# Shaping a minibinder against a DUF4192 protein

The target was a DUF4192 domain-containing protein, possibly just one domain of it. The binding site combined short helical stretches with neighbouring loops, presenting hydrophobic side chains, exposed backbone and several charges to a helical minibinder of 79 residues.

Target sequence: MDRLQFSAWQYVAEILPAEELPMLAAHALVDGRDSPALRELAGLPRRSDPAEARELYVLALCELGMPLPDEETAGRCLLVRLAFGLVHGELSPQDVGNGLSMTVTARTREETRFLSVAADYSEWLGPDELPGWEKELRTAAHSLAAATDLGPSIGVPCGRSD

Starting binder: DREKLKEKMREFRDAVRELIDRGESVEELLEAFEQLAESLQELIEELGADDEEILRQFDKAARNPLILIRLAARLQAER

The two are predicted to dock like this:
Amino acid sequence: MDRLQFSAWQYVAEILPAEELPMLAAHALVDGRDSPALRELAGLPRRSDPAEARELYVLALCELGMPLPDEETAGRCLLVRLAFGLVHGELSPQDVGNGLSMTVTARTREETRFLSVAADYSEWLGPDELPGWEKELRTAAHSLAAATDLGPSIGVPCGRSD
Amino acid sequence: DREKLKEKMREFRDAVRELIDRGESVEELLEAFEQLAESLQELIEELGADDEEILRQFDKAARNPLILIRLAARLQAER
């Protein structure tokens, strides 16, 4: 998954802290992305003005030809990301249940089922309830991943930003 | 006392899921959520949490049930 693309979904969803932007830019430069605004953003101090960091971030995406998605697209991609993370073993079931936000979106039957099961998670689930929930979550995640064009075996390296 | 909180949290989740499964209207779901949330907030306050901790605990407990209610509302609107 491309680091800047993932960050764009997070930015639209308002879950990308401004203090993370300079380091994100530095990582993107190492990945081979380059633009004048991206270089300037990477050079900002750790405690820079959040508004300046955000302005440079948006400009950098524009310079790189990476438009910000609409809110529905960002929310659906964030949800699908959780399902792939679970399928690939990068996320635990608890990570998925704790990783939801009000910004995730579901439209398809598979997205709806996955979100519904994931949102059943509570930190207070008992030991008798947890295994059943985990099984249902994994089943829903596999169905969503199978229904998505970017299945786990597509030639984009899944560990590329890891 | 933490056991009382855990029991209340489980009851809250189960009640929201049951209301959604029965196909209650969005208005009925929101009214039921409000009642349950008030009961949960009162219990958290009874346990002696300060205002900041109360808000944090409530946000954690209410997030996923509210996501479920919003999903149910969207599905009802799309029929």

All structures and binding outcomes here came from computational prediction, and none was measured in an experiment. Each mutant was built on the running best and compared with it. Substitutions always refer to the binder.

## 1. Asn64Phe/Ile67Leu/Glu78Asp

Binder Asn64 hydrogen-bonded to the backbone of target Gly97 and Tyr121, Ile67 lay against target Leu100, Ser101, Met102 and Leu115, and Glu78 grazed target Arg107. Predicted affinity was far lower, so the starting design stayed. No reliable pose emerged. Phenylalanine cannot reproduce asparagine's side-chain hydrogen bonds, one plausible cause.

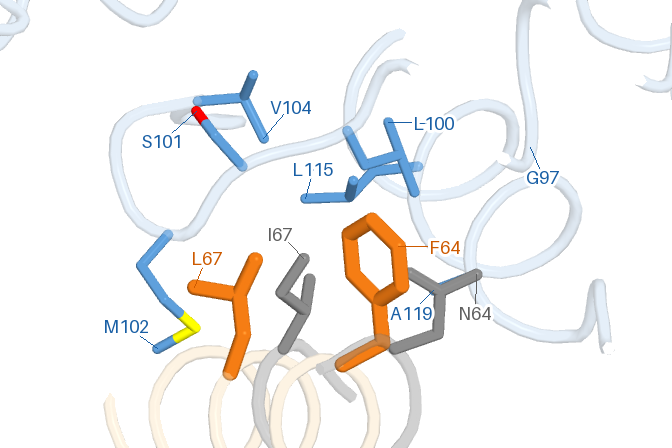
Asn64Phe and Ile67Leu laid onto the earlier pose near target Gly97, Leu100, Met102 and Leu115, with old side chains gray, new ones orange and target residues blue. The close-ups each come from a single predicted structure, whose polar contacts are dashed; only those that persist from model to model count as bonds in the text.

## 2. Lys6Arg/Met9Ala/Leu66Ala

Binder Lys6 and Met9 rested on target Trp124, and Leu66 on target Met102. The mutant was predicted to strengthen binding and became the running best. All three replacements kept those partners, while binder Arg13 gained a hydrogen bond to the backbone of target Asp120. The smaller side chains may have let the helices settle differently.

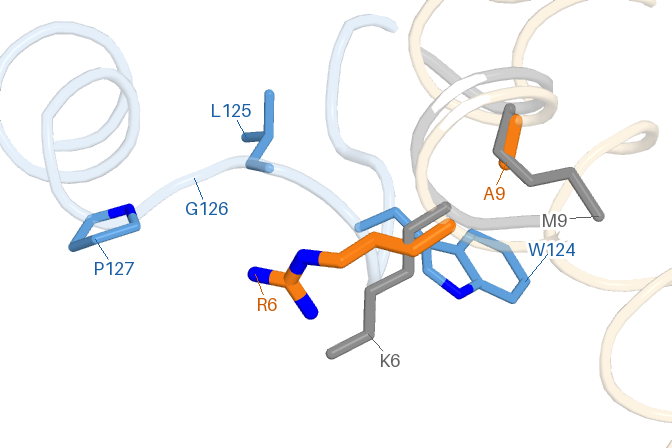
Lys6Arg and Met9Ala beside target Trp124 and Leu125.

## 3. Lys60Gln/Leu68Lys/Arg79Gln

Binder Lys60 formed a salt bridge with target Glu123, Leu68 touched target Ser116 and Ala119, and Arg79 had no lasting contact. Predicted affinity fell, and mutant 2 remained the running best. Lys68 hydrogen-bonded to target Ser116 and paired with Asp120, while Gln60 hydrogen-bonded to target Asn98. Losing the charge pairing with Glu123, with nothing to replace it there, may have outweighed these gains.

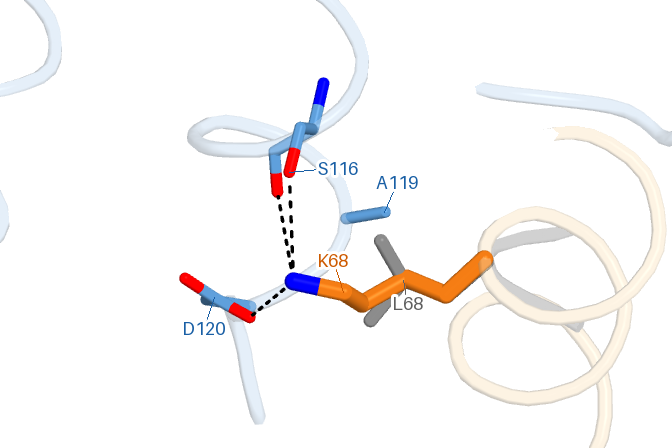
Leu68Lys beside target Ser116, Ala119 and Asp120.

## 4. Leu5Val/Ala9Phe/Leu71Ile

Binder Leu5 made no steady contact, Ala9 touched target Trp124, and Leu71 spanned target Thr112, Leu115 and Ser116. This combination was predicted to weaken binding and was dropped. Val5 and Phe9 both met Trp124, but Ile71 retained only Leu115, and binder Arg13 lost its backbone bond. The packing may have fitted less well in this setting.

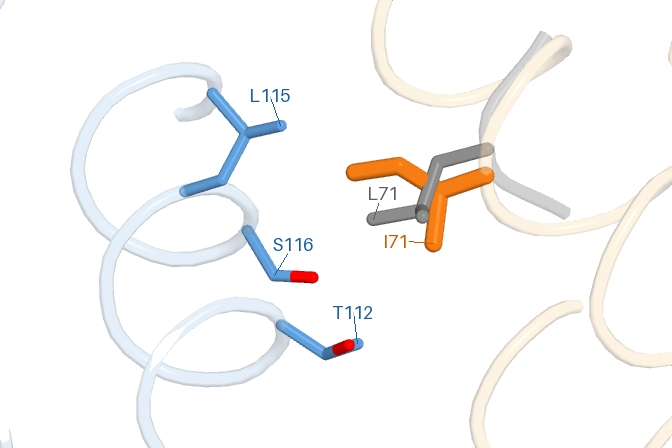
Leu71Ile near target Thr112, Leu115 and Ser116.

## 5. Arg63Ile/Arg70Lys/Leu71Ile

Binder Arg63 brushed the target's Leu100–Met102 loop, Arg70 hydrogen-bonded to the backbone of target Met102 and Val104, and Leu71 covered target Thr112, Leu115 and Ser116. Predicted affinity was lower, leaving mutant 2 in place. Ile63 remained marginal, Ile71 lost Thr112, and Lys70 bonded only to Met102. Lysine probably could not bridge backbone oxygens as arginine's broad guanidinium group can.

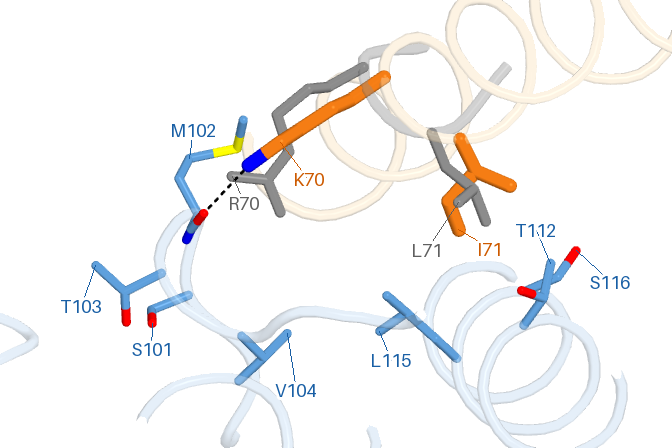
Leu71Ile and Arg70Lys near target Met102, Val104, Leu115 and Ser116.

## 6. Ala9Leu/Arg74Tyr/Leu75Asn

Binder Ala9 contacted target Trp124, Arg74 sat near the like-charged target Arg107, and Leu75 skimmed target Thr112. The substitutions were predicted to weaken binding and were not kept. Tyr74 packed and hydrogen-bonded with Arg107, while the other positions kept their partners. These seemingly favourable contacts did not explain the result.

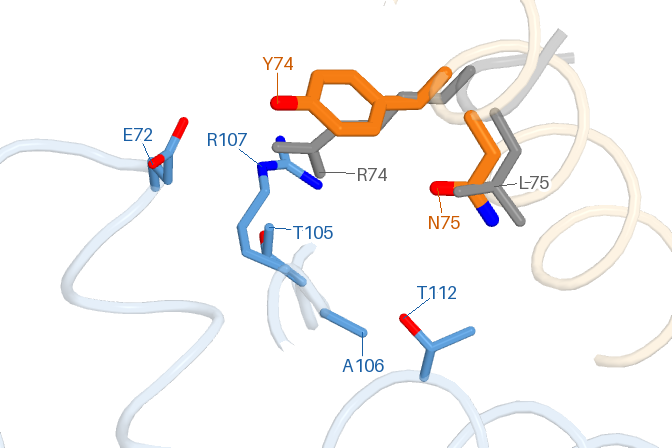
Arg74Tyr and Leu75Asn near target Arg107 and Thr112.

## 7. Arg13Glu/Lys60Glu/Glu78Asp

Binder Arg13 bonded to the backbone of target Asp120, while Lys60 and Glu78 formed salt bridges with target Glu123 and Arg107, respectively. Predicted affinity dropped sharply, and the mutant was discarded. Its placement on the target was uncertain. The charge reversals probably brought repulsion from the acidic patch of Asp120, Glu123 and Glu129.

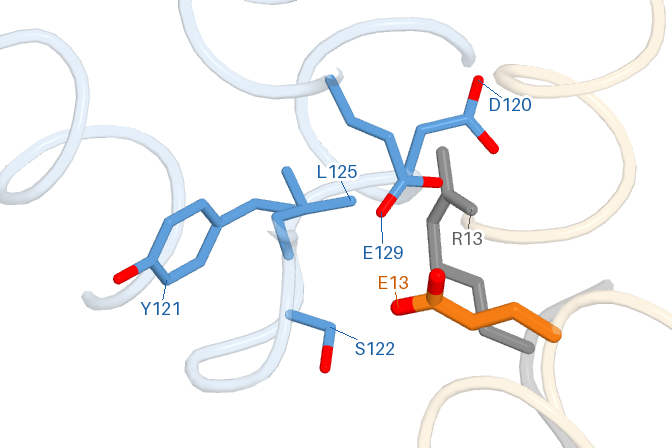
Arg13Glu laid onto the earlier pose near target Asp120 and Glu129.

## 8. Ala9Phe/Ala66Lys/Arg74Ala

Binder Ala9 and Ala66 touched target Trp124 and Met102, respectively, and Arg74 lay near target Arg107. Binding was predicted to weaken, so mutant 2 stood. Phe9 and Lys66 kept their partners, but Ala74 fell out of contact. Binder Arg10 gained a salt bridge with target Asp128 as Arg13 lost its backbone bond. A long side chain at 74 may have been useful despite the nearby like charge.

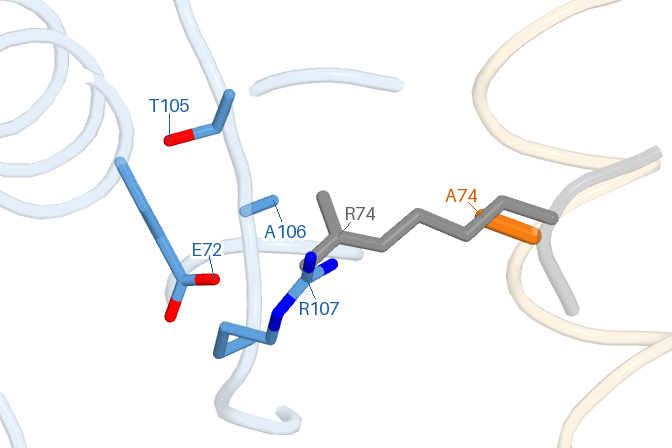
Arg74Ala near target Ala106 and Arg107.

## 9. Ala9Phe/Lys60Asn/Pro65Ile

Binder Ala9 lay on target Trp124, Lys60 paired with target Glu123, and Pro65 had no stable target contact. Predicted affinity was higher, making this the running best. Phe9 packed against Trp124, Asn60 made only glancing contacts, and Ile65 stayed clear. Binder Arg56 and Gln57 now engaged Glu123 through a salt bridge and a hydrogen bond, perhaps compensating for Lys60. Phe9 had also appeared in rejected mutants, so it could not be credited alone.

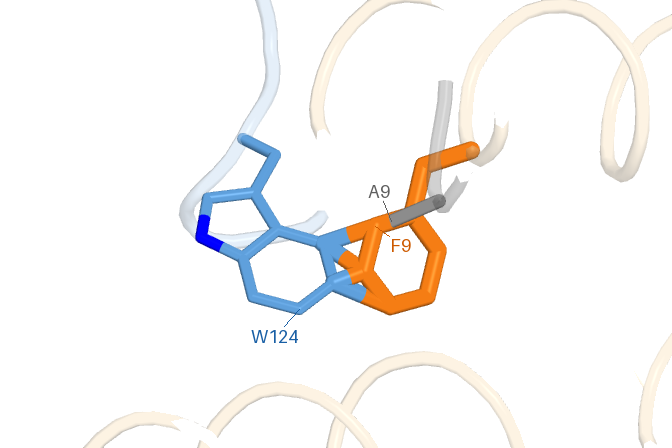
Ala9Phe beside target Trp124.

## 10. Ile54Met/Asn64Asp/Leu68Met

Binder Ile54 grazed target Trp124, Asn64 bonded to the backbone of target Gly97 and Tyr121, and Leu68 met target Ser116 and Ala119. The mutant was predicted to weaken binding greatly and was rejected. No dependable complex was modelled. Aspartate resembles asparagine in shape but lacks its hydrogen-bond donor, which probably mattered against backbone oxygens.

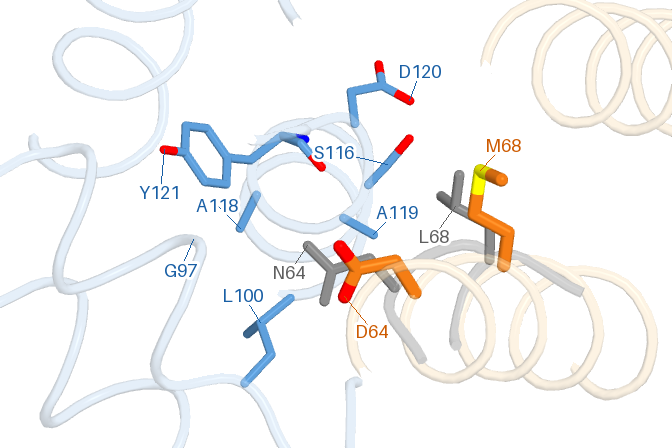
Asn64Asp and Leu68Met near target Gly97, Ser116, Ala119 and Tyr121.

## 11. Arg63Glu/Leu68Phe/Arg70Asp

In the running best, binder Arg63 bonded to the backbone of target Gly97 and Leu100, and Arg70 to that of target Met102. Leu68 contacted target Ser116 and Ala119. Predicted affinity was much lower, so mutant 9 stayed. Neither acidic replacement kept the hydrogen bonds, and Phe68 lost Ala119. Carboxylates were likely poor partners for this loop's carbonyl oxygens.

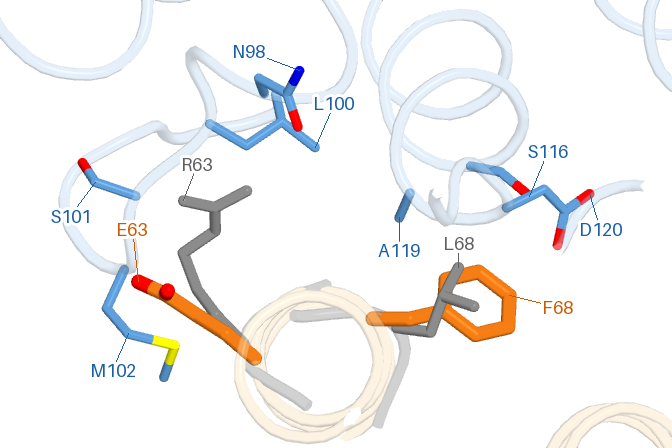
Arg63Glu and Leu68Phe near target Leu100, Ser101, Ser116 and Ala119.

## 12. Arg17Ala/Leu40Ile/Arg63Ile

Binder Arg17 hydrogen-bonded to target Ser116 and paired with Asp120, Leu40 lacked steady contact, and Arg63 held the backbone of target Gly97 and Leu100. Predicted affinity declined, and nothing was carried forward. Ala17 and Ile40 stayed off the target, and Ile63 only skimmed the loop. Removing the arginines' polar contacts was the likely cost.

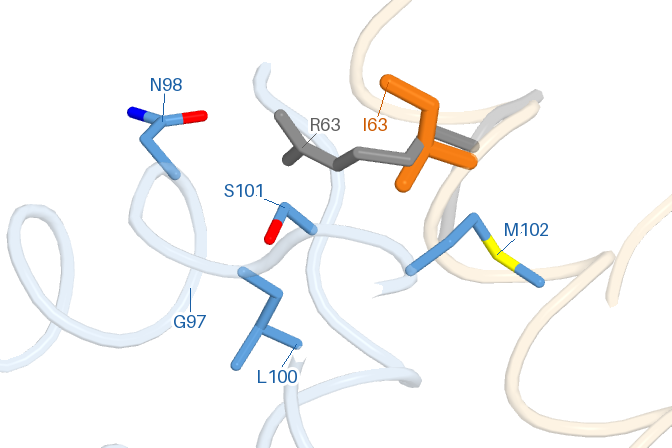
Arg63Ile near target Gly97, Leu100 and Met102.

## 13. Ala66Lys/Leu68Lys/Leu71Ile

Binder Ala66 touched target Met102, Leu68 target Ser116 and Ala119, and Leu71 target Thr112, Leu115 and Ser116. Together the substitutions were predicted to strengthen binding, giving a new running best. Lys66 stayed on Met102, and Ile71 on Leu115 and Ser116. Lys68 formed a salt bridge with target Asp120 and took over hydrogen bonding to Ser116 from binder Arg17. Lysine plausibly suited this spot by combining a packing stem with a charged tip. Yet each substitution had appeared in a rejected mutant, so context apparently mattered.

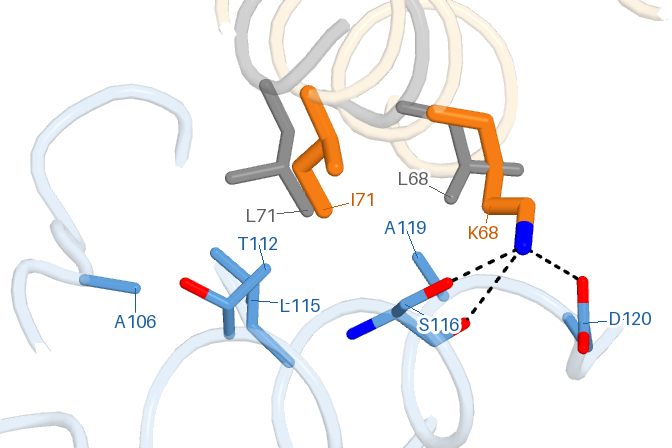
Leu68Lys and Leu71Ile near target Leu115, Ser116, Ala119 and Asp120.

## 14. Asn64Asp/Lys68Ile/Arg70Lys

Binder Asn64 bonded to the backbone of target Gly97 and Tyr121, Lys68 engaged target Ser116 and Asp120, and Arg70 bridged target Met102 and Val104. A steep fall in predicted affinity left mutant 13 in place. The binder had no trustworthy pose, probably because several polar anchors were disturbed together.

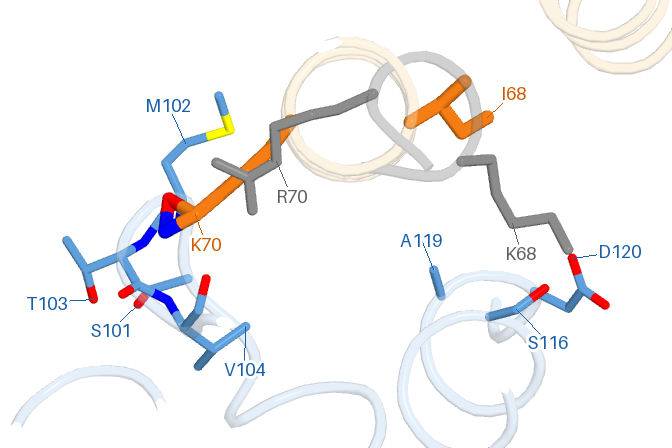
Arg70Lys and Lys68Ile near target Met102, Val104, Ser116 and Asp120.

## 15. Ile54Leu/Arg63Lys/Arg74His

Binder Ile54 brushed target Trp124, Arg63 bonded to the backbone of target Gly97 and Leu100, and Arg74 hydrogen-bonded to target Ala106 and Thr112. Predicted affinity was lower, and the mutant was set aside. Leu54 packed on Trp124, but Lys63 lost Gly97 and His74 made only slight contact. Arginine's reach and multiple donors seemed hard to replace.

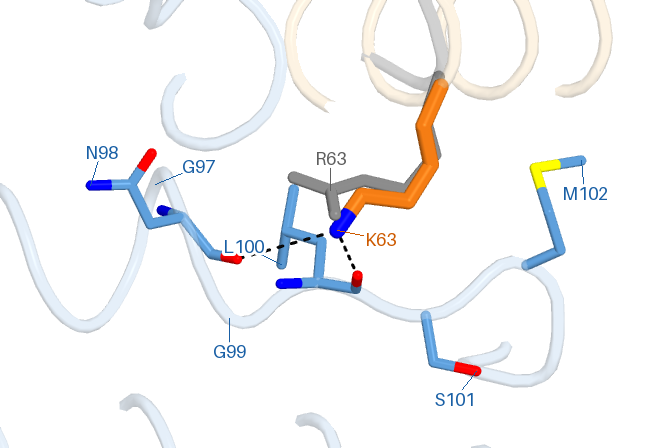
Arg63Lys near target Gly97, Leu100 and Met102.

## 16. Gln57Leu/Phe58Leu/Asn64Phe

Binder Gln57 hydrogen-bonded to target Glu123 and Trp124, Phe58 grazed Trp124, and Asn64 held the backbone of target Gly97 and Tyr121. The mutant was predicted to weaken binding substantially and was not kept. Leu57 only packed on Trp124, Leu58 lost contact, and Phe64 lay against target Asp120. Hydrophobic contact apparently could not replace the lost hydrogen bonds.

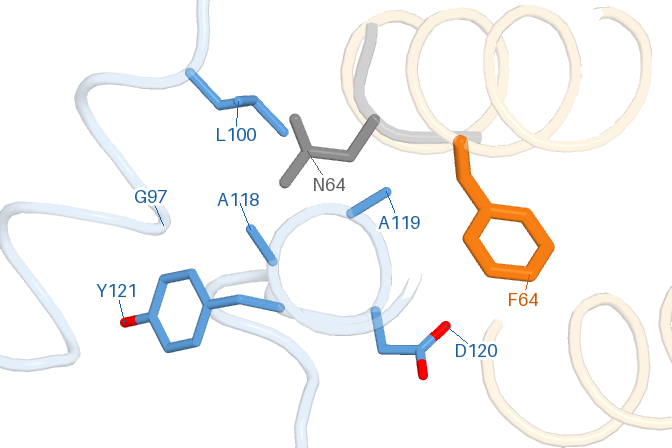
Asn64Phe near target Gly97, Asp120 and Tyr121.

## The resulting design

Mutant 13 was the overall best, with a confidently modelled interface and far higher predicted affinity than the start. It carried Lys6Arg/Met9Phe/Lys60Asn/Pro65Ile/Leu66Lys/Leu68Lys/Leu71Ile.

Final binder: DREKLREKFREFRDAVRELIDRGESVEELLEAFEQLAESLQELIEELGADDEEILRQFDNAARNIKIKIRIAARLQAER

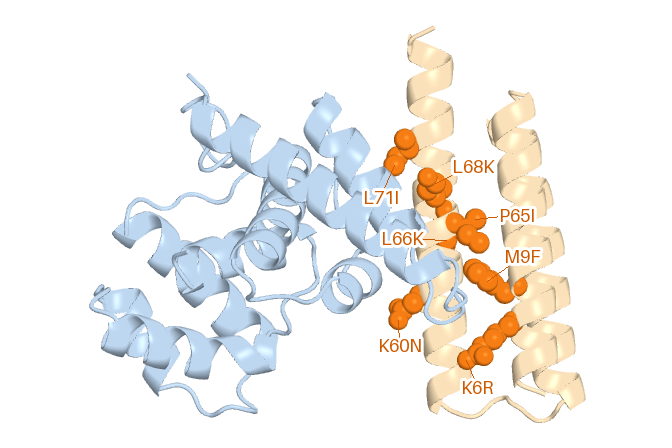
The final complex, with the target pale blue, the binder pale orange and side chains differing from the start as orange spheres.

## What this target wants

The predictions favoured a third binder helix rich in hydrogen-bond donors facing the target's backbone. Asn64 was the clearest case, since every mutant replacing it had far lower predicted affinity. Arginine was preferred at 63, 70 and 74. Among these, binder Ile67 and Ile71 supplied hydrophobic packing around target Leu115, while Lys68 reached Ser116 and Asp120.

At the other end of the site, the favoured design surrounded target Trp124 with Arg6, Phe9 and Gln57, and paired Arg13 with target Glu129. Binder positions 9 and 66 accepted both small and large side chains.

The predictions disfavoured acidic residues facing the target's acidic patch or backbone oxygens, hydrophobic replacements for the polar anchors, and even lysine at 63 or 70. Because substitutions always came in groups, these preferences remained inferences about individual positions.